Side-chain changes in a nanobody directed at trigger factor

The target was the FKBP-type PPIase domain of trigger factor from Natranaerobius thermophilus: GDRLVIDFEGYVDGEPIEGGQAENHNIELGSNQFIPGFEEQLVGSKPGEEKEVKVTFPEDYQNEELKGKEATFNVKVKEIKKKNLL

The starting binder was a nanobody of 124 residues: DVQLVESGGGLVQPGGSLRLSCAASGRTSSIRVMGWFRQAPGKEREFIGAIIVSLEMPYYAVSEKGRFTISRDNSKNTLYLQMNSLRPEDTAVYYCAAAKRPRDLDDEDEYLYWGQGTLVTVSS

In silico complex, binder last:
């Protein structure tokens, strides 16, 4: 799928997750690398778009402080890179 | 300042499994990302995956998804790479690396601290 370059910052219970931000994060739609539901909400995004993405960390998540919790990620879509190199 | 030491490399048969460890020491509180790279003979170093420390969120290169698992033991400041279903083409020196910011996780130039590497040989 397409590759997006995004910035994001995550929040739980209205508070920023300490160290829960990233810049120029590359995400490939359809890869299932991120928290479930995250990639789906970025489908159809355009460069410059800012989105609020809501997800729930899985119950088996490694981070005990986050597992099972609902988070809101403020996401800025910076670039969309197509994989059409035919 | 920050020291990274890999261990667990060695000779393994095709189809086997191996778990690499990377112990971090020194001023580790500034580290936000830890990752794994590898370099096969005659090839460029390639990204395997990384973890954003505070989120404990792994991120993998697309080509490595499914056979390798990255995890971290926060209490020991240790990063792990579990490698399953190993193939001869996985033969490489494996490097642990660390970065201060979660930016461009697959770009080796963002990583400031590197281990010495541990050799993994997959051969009959």
């Amino acid at each position: 799928g397409d590759r997006l370059v995004i910035d994001f910052e995550g929040y739980v219970d209205g508070e920023p997750i300490e160290g829960g931000q990233a810049e120029n994060h590359n995400i490939e739609l359809g890869s299932n690398q991120f928290i479930p539901g995250f990639e789906e909400q970025l489908v159809g995004s355009k460069p410059g778009e800012e989105k609020e993405v809501k997800v729930t960390f899985p119950e088996d998540y490694q981070n005990e402080e986050l597992k099972g919790k609902e988070a809101t990620f403020n996401v800025k879509v910076k670039e969309i890179k197509k994989k059409n190199l035919l | 300042d920050v020291q990274l030491v890999e261990s667990g490399g060695g000779l393994v048969q095709p189809g086997g499994s191996l778990r690499l460890s990377c112990a971090a020491s020194g001023r580790t509180s500034s580290i936000r990302v830890m990752g794994w790279f590898r370099q096969a003979p005659g090839k460029e170093r390639e990204f395997i995956g990384a973890i954003i420390v505070s989120l404990e969120m792994p991120y993998y290169a697309v080509s490595e998804k499914g056979r390798f698992t990255i995890s971290r033991d926060n209490s020991k400041n240790t990063l792990y790479l579990q490698m399953n279903s190993l193939r001869p083409e996985d033969t490489a020196v494996y490097y642990c690396a660390a970065a201060k910011r979660p930016r461009d996780l697959d770009d080796e130039d963002e990583y400031l601290y590197w281990g010495q590497g541990t050799l993994v040989t997959v051969s009959s």

The site combined target strands bearing F8, Q21 to E23, H25 and N26 with loops bearing I17 to G20, N24, Q33, F34 and Y61 to N63. The binder's CDR2 set L55 and M57 against target F8, while its CDR3 paired backbone to backbone with target E23. Residues are numbered sequentially along each chain, not by an antibody scheme. All structures and binding outcomes here were computed, not measured.

The first trial made the change D104S in the starting design, the initial incumbent, and was predicted to be very harmful. Binder D104 had rested against target N24 and shared a backbone hydrogen bond with target E23. The variant could not be placed reliably, perhaps because serine was too short to support this segment.

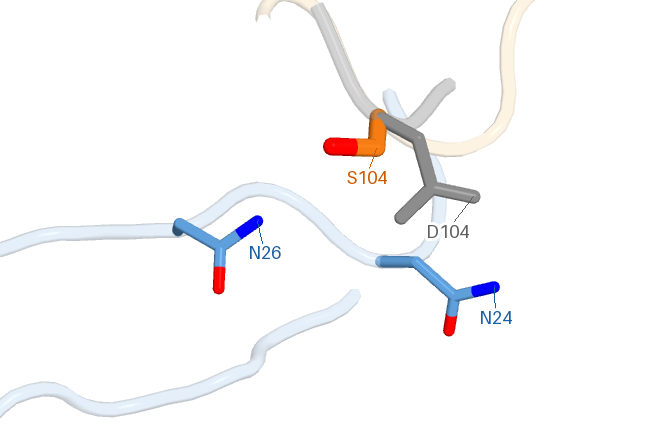
D104S overlaid on the earlier pose near target N24 and N26, with the old side chain gray, the new one orange and target residues blue. Throughout, dashed lines are the polar contacts of just the one model drawn; the discussion ignores those that don't recur across predictions.

Trial 2 combined I52D, S54N and P102Q and was inferior by the score. Binder I52 had grazed target F8, binder S54 had hydrogen-bonded to the target backbone at E18 and G19, and binder P102 had lain against target Q21 and A22. No dependable pose emerged. A charge beside target F8 may have been costly, but the changes could not be separated.

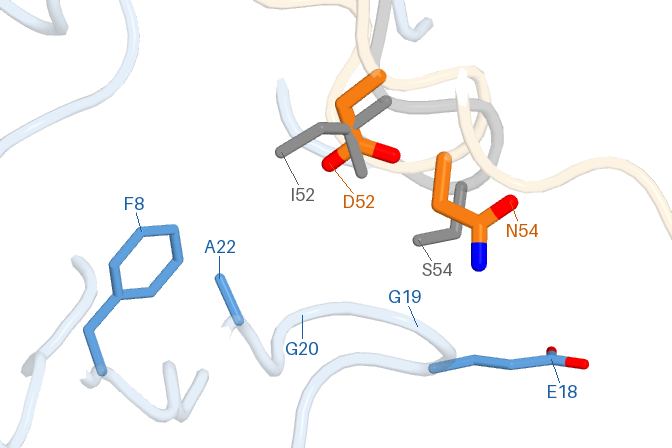
S54N and I52D near target F8, E18, G19, G20 and A22.

P102A, in trial 3, was predicted to be helpful and gave a new incumbent. Alanine gave up proline's contact with target Q21 but kept the packing on target A22 and the backbone bond to E23. A small side chain probably suited the close approach of the two main chains.

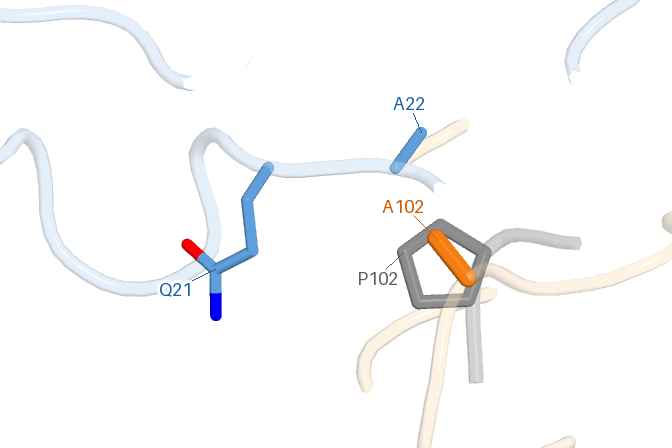
P102A beside target Q21 and A22.

Trial 4, E56G, was predicted to be harmless but was not retained. Glutamate had touched target N63, whereas glycine made a backbone hydrogen bond to target Y61, and binder L55 reached target F73. The glutamate side chain appeared dispensable.

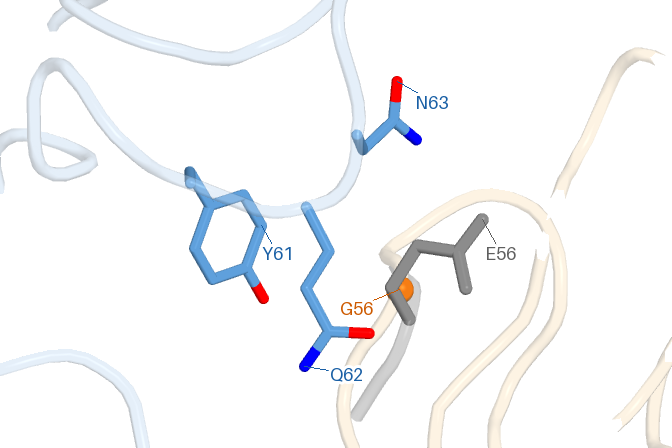
E56G beside target Y61, Q62 and N63.

With M57F, trial 5 was inferior by the score. Methionine had lain against target F8 and F34; the ring met target Q33 and F34 instead, and binder L55 traded target I17 for F34. A flexible chain evidently reached into this aromatic patch better than a rigid ring.

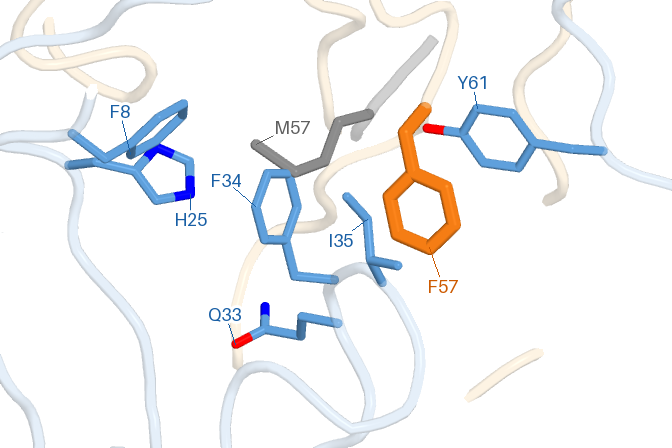
M57F among target F8, H25, Q33, F34, I35 and Y61.

Trial 6 introduced P58S, which was superior by the score and carried forward. Both residues only brushed target Q33, but binder R32 gained a salt bridge to target E18 and contact with G19, and binder L55 gained target F34. Binder E56 and Y59 lost their packing on target N63 and H25, respectively. Removing proline may have let CDR2 settle differently.

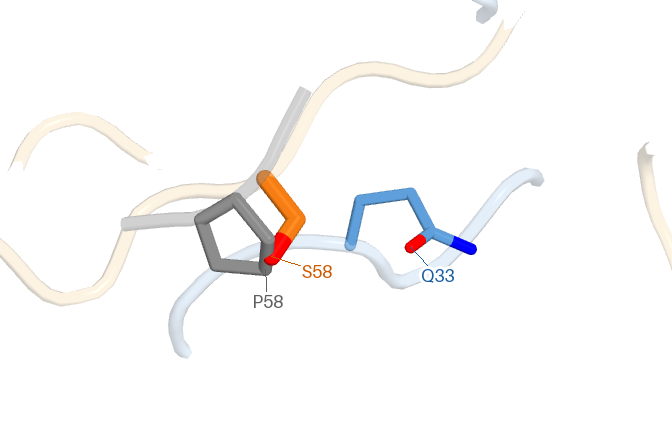
P58S beside target Q33.

R32Y and D104N together, in trial 7, were predicted to be harmless, and the incumbent stayed. Tyrosine kept contact with target G19 but lost the salt bridge to E18. Asparagine preserved the hydrogen bonds to target E23 and N24, and binder S58 gained a backbone bond to target Q33. Gains and losses may have cancelled.

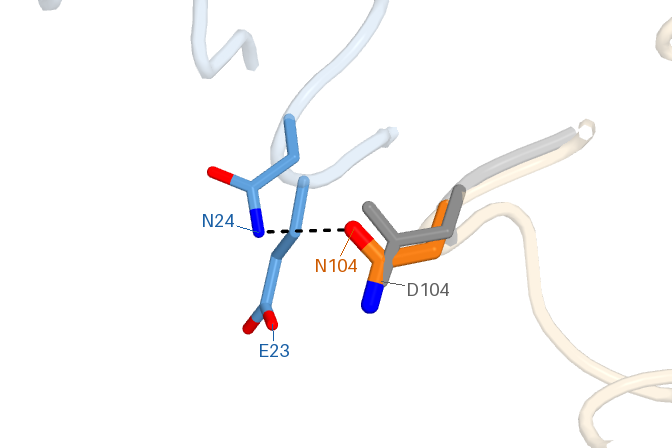
D104N beside target E23 and N24.

Trial 8 joined L55Q, M57Q and L105W and was far inferior by the score, with no reliable pose. Binder L55 and M57 had covered a hydrophobic patch including target F8, I17, F34, F38 and F73, while binder L105 had scarcely reached target H25. Burying polar amides was a likely penalty, although the tryptophan could also have contributed.

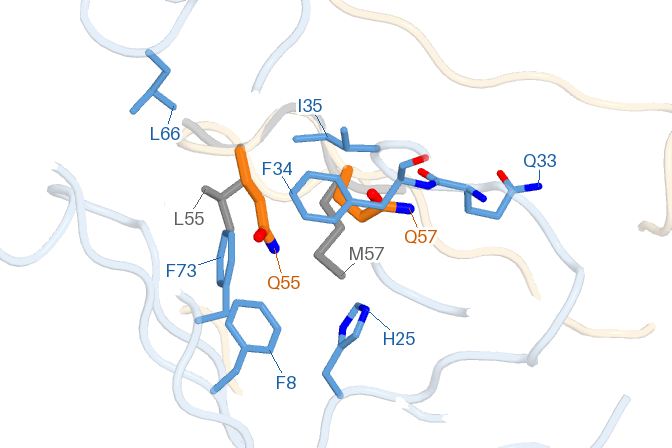
L55Q and M57Q overlaid on the earlier pose near target F8, H25, F34 and F73.

The change A102H, in trial 9, was predicted to be very harmful. Histidine kept alanine's contacts, reached target F8 and hydrogen-bonded to target H25. Contacts elsewhere shifted both ways, with binder M57 losing target F8 and binder L55 losing target F34. The ring seemingly won its contacts by crowding CDR2.

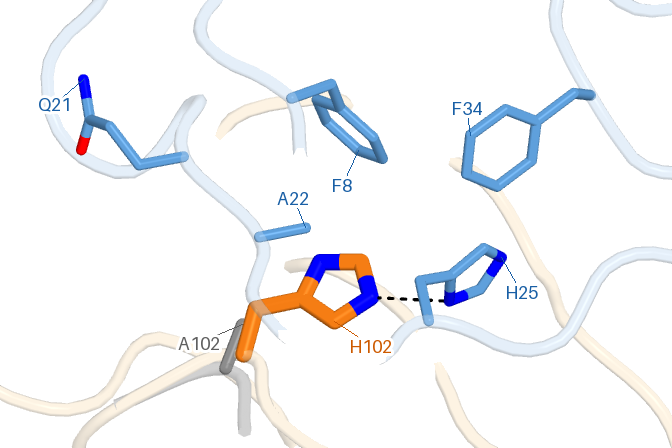
A102H among target F8, Q21, A22, H25 and F34.

Trial 10, E56I, was level with the incumbent by the score and was not kept. Isoleucine lay against target Y61 and Q62 as glutamate had, without the hydrogen bonds to the target backbone at Q62 and N63. Those bonds may have been worth little, or offset by a new one between binder S58 and target Q33.

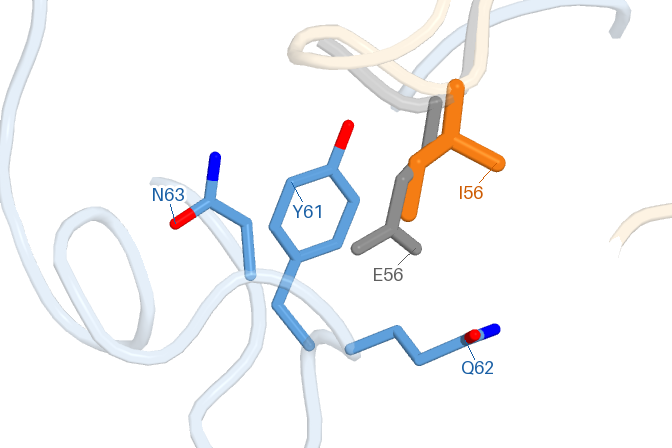
E56I beside target Y61, Q62 and N63.

In trial 11, L105Y was predicted to be harmful. Leucine had hardly touched target H25, whereas tyrosine packed against it and formed a hydrogen bond. The contacts did not explain the result.

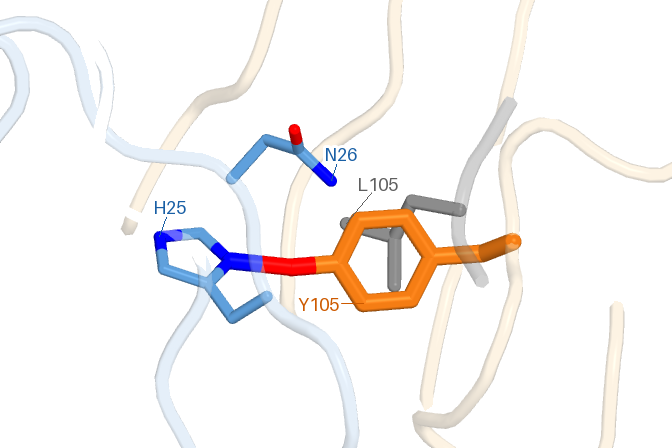
L105Y beside target H25 and N26.

Trial 12 brought together S54R, S58I and D104N, was superior by the score and became the incumbent. Arginine replaced serine's hydrogen bonds to the target backbone at E18 and G19 with a salt bridge to E18, lying along both residues. Binder positions 58 and 104 kept their contacts. Charge pairing was a plausible source of the gain, though no variant isolated it.

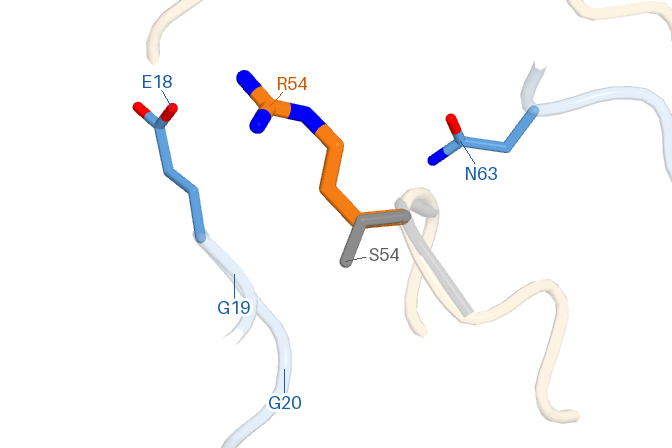
S54R near target E18, G19, G20 and N63.

E56D left trial 13 inferior by the score. Aspartate held only target Y61, losing Q62 and N63, and binder N74 lost its backbone bond to target Q62. Since glycine and isoleucine had been tolerated, the trouble was perhaps a charge held close to the backbone rather than lost reach alone.

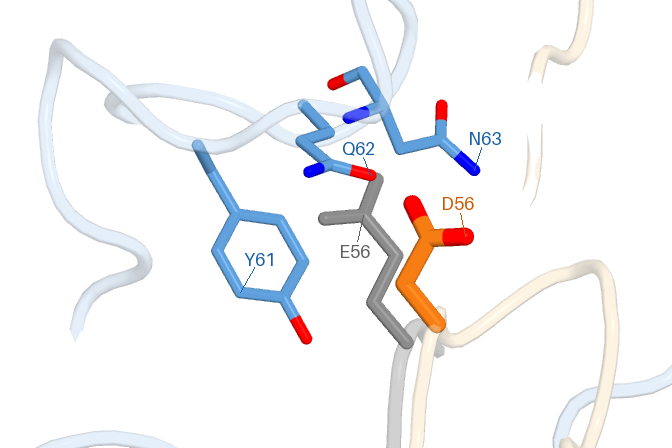
E56D beside target Y61, Q62 and N63.

Trial 14 paired Y59L with N104D; the combination was predicted to be helpful and was carried forward. Leucine retained tyrosine's contact with target N26 but not H25, and the restored aspartate made the same contacts as asparagine. The contacts did not reveal which change mattered, or why.

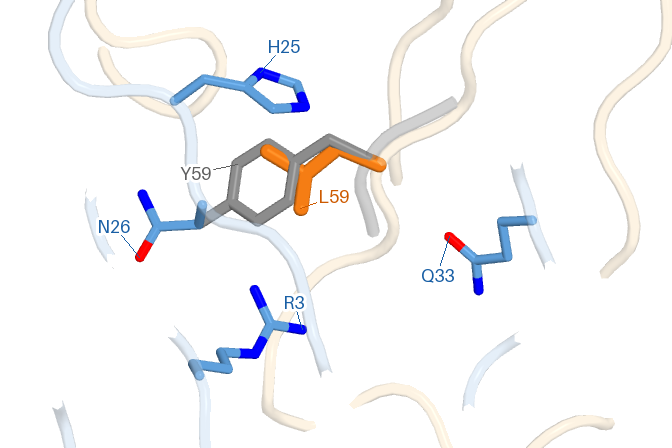
Y59L near target R3, H25, N26 and Q33.

I52N, in trial 15, was far inferior by the score. Isoleucine had lightly touched target F8, G19, A22 and H25, while asparagine grazed only G19 and Q21. Binder R54 also moved its salt bridge from target E18 to E65. Despite its slight contacts, the nonpolar isoleucine probably helped hold CDR2 in place.

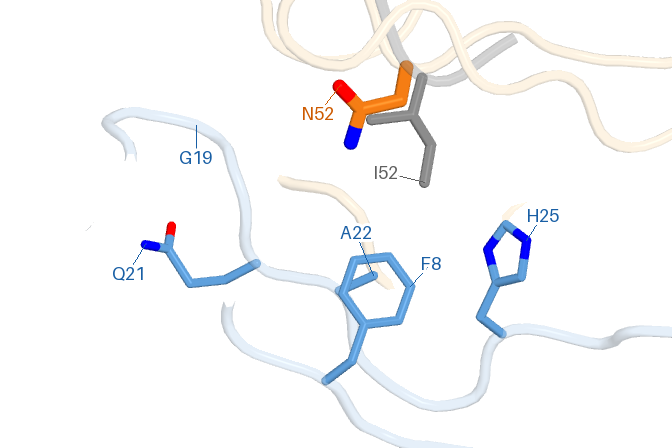
I52N among target F8, G19, Q21, A22 and H25.

Trial 16 tested A102L, which was predicted to be very harmful. Alanine had fitted against target A22 beside the backbone bond to E23; with leucine, no trustworthy pose was found. As with histidine, there appeared to be too little room.

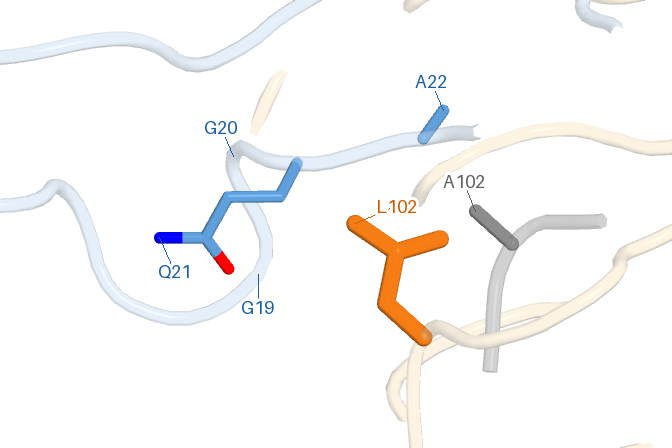
A102L near target G19, G20, Q21 and A22.

With L55Y, trial 17 was far inferior by the score. Leucine had nestled among target F8, I17, G20, F34, F57 and F73, and the variant could not be positioned with confidence. This nonpolar pocket probably could not accommodate a larger ring bearing a hydroxyl.

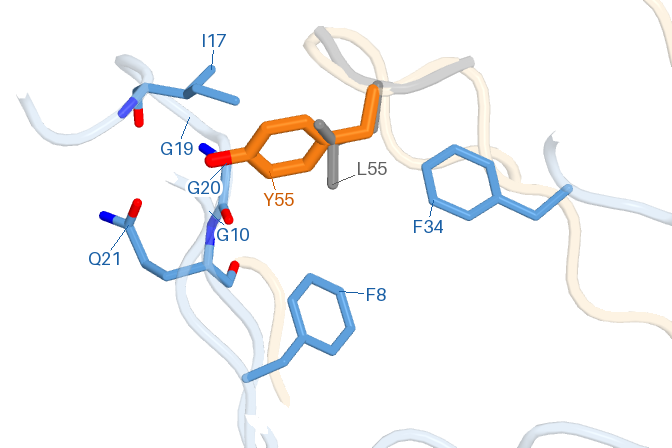
L55Y overlaid on the earlier pose near target F8, I17, G20 and F34.

I58P and D104S, in trial 18, were together predicted to be very harmful. Serine kept the backbone bond to target E23 but lost N24. Proline still only skimmed target Q33, yet binder L55 lost target F8 and F34, and binder R54 switched its salt bridge to target E65. Both residues had been disfavored singly, so both may have contributed.

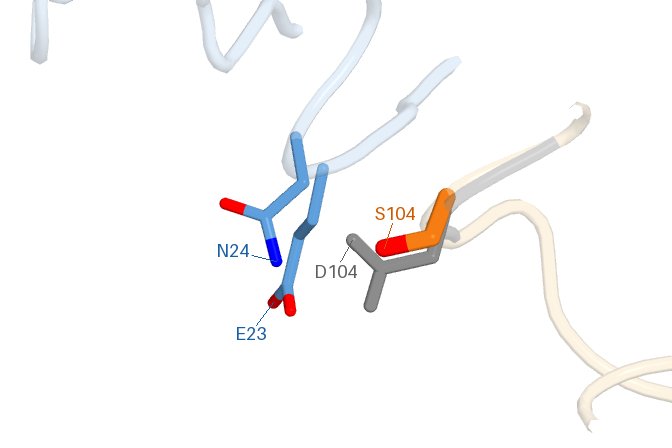
D104S beside target E23 and N24.

Trial 19 combined R32K, R103K and D104P and was far inferior by the score. The lysines preserved the salt bridges to target E18 and E23. Proline, which has neither a backbone NH nor a polar side chain, still touched target N24 but lost the hydrogen bonds to it and to E23. It was the likeliest cause, though not tested alone.

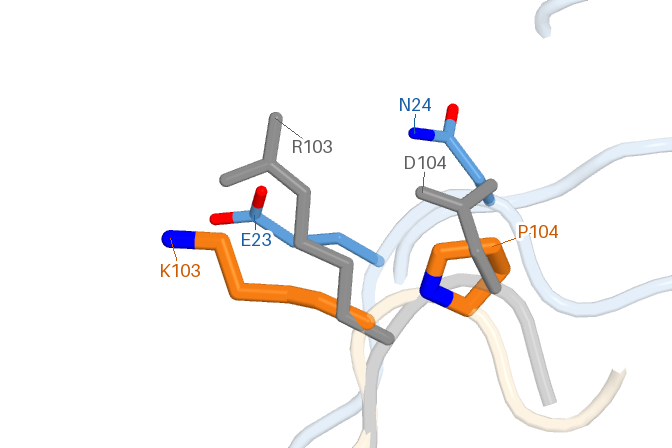
D104P and R103K beside target E23 and N24.

The best design came from trial 14. Far superior to the start by the score, it carried S54R, P58I, Y59L and P102A and had a confidently predicted interface: DVQLVESGGGLVQPGGSLRLSCAASGRTSSIRVMGWFRQAPGKEREFIGAIIVRLEMILYAVSEKGRFTISRDNSKNTLYLQMNSLRPEDTAVYYCAAAKRARDLDDEDEYLYWGQGTLVTVSS

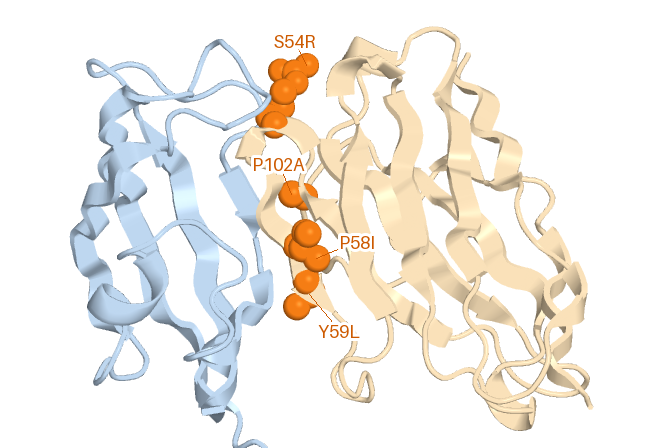
The final complex, with the target pale blue, the binder pale orange and side chains that differ from the start as orange spheres.

Against this target, the predictions favored a hydrophobic CDR2 and a closely fitted CDR3 backbone. Binder L55 and M57 covered the aromatic patch around target F8 and F34, with nonpolar I52 beside them on the binder. Pairing with target E23 was best served by a small alanine at binder position 102, and by aspartate or asparagine at 104 to hydrogen-bond with target N24. Basic side chains at binder positions 32, 54 and 103 met target E18 and E23, although their separate worth was not established.

On the binder, the predictions disfavored aromatic replacements at 55, 57 and 105, polar residues at 52, bulk at 102, proline at 58, and serine or probably proline at 104. Position 56 accepted glutamate, glycine or isoleucine, but fared worse with aspartate. Preserving the hydrophobic fit and the backbone pairing appeared to matter more to predicted binding than adding contacts.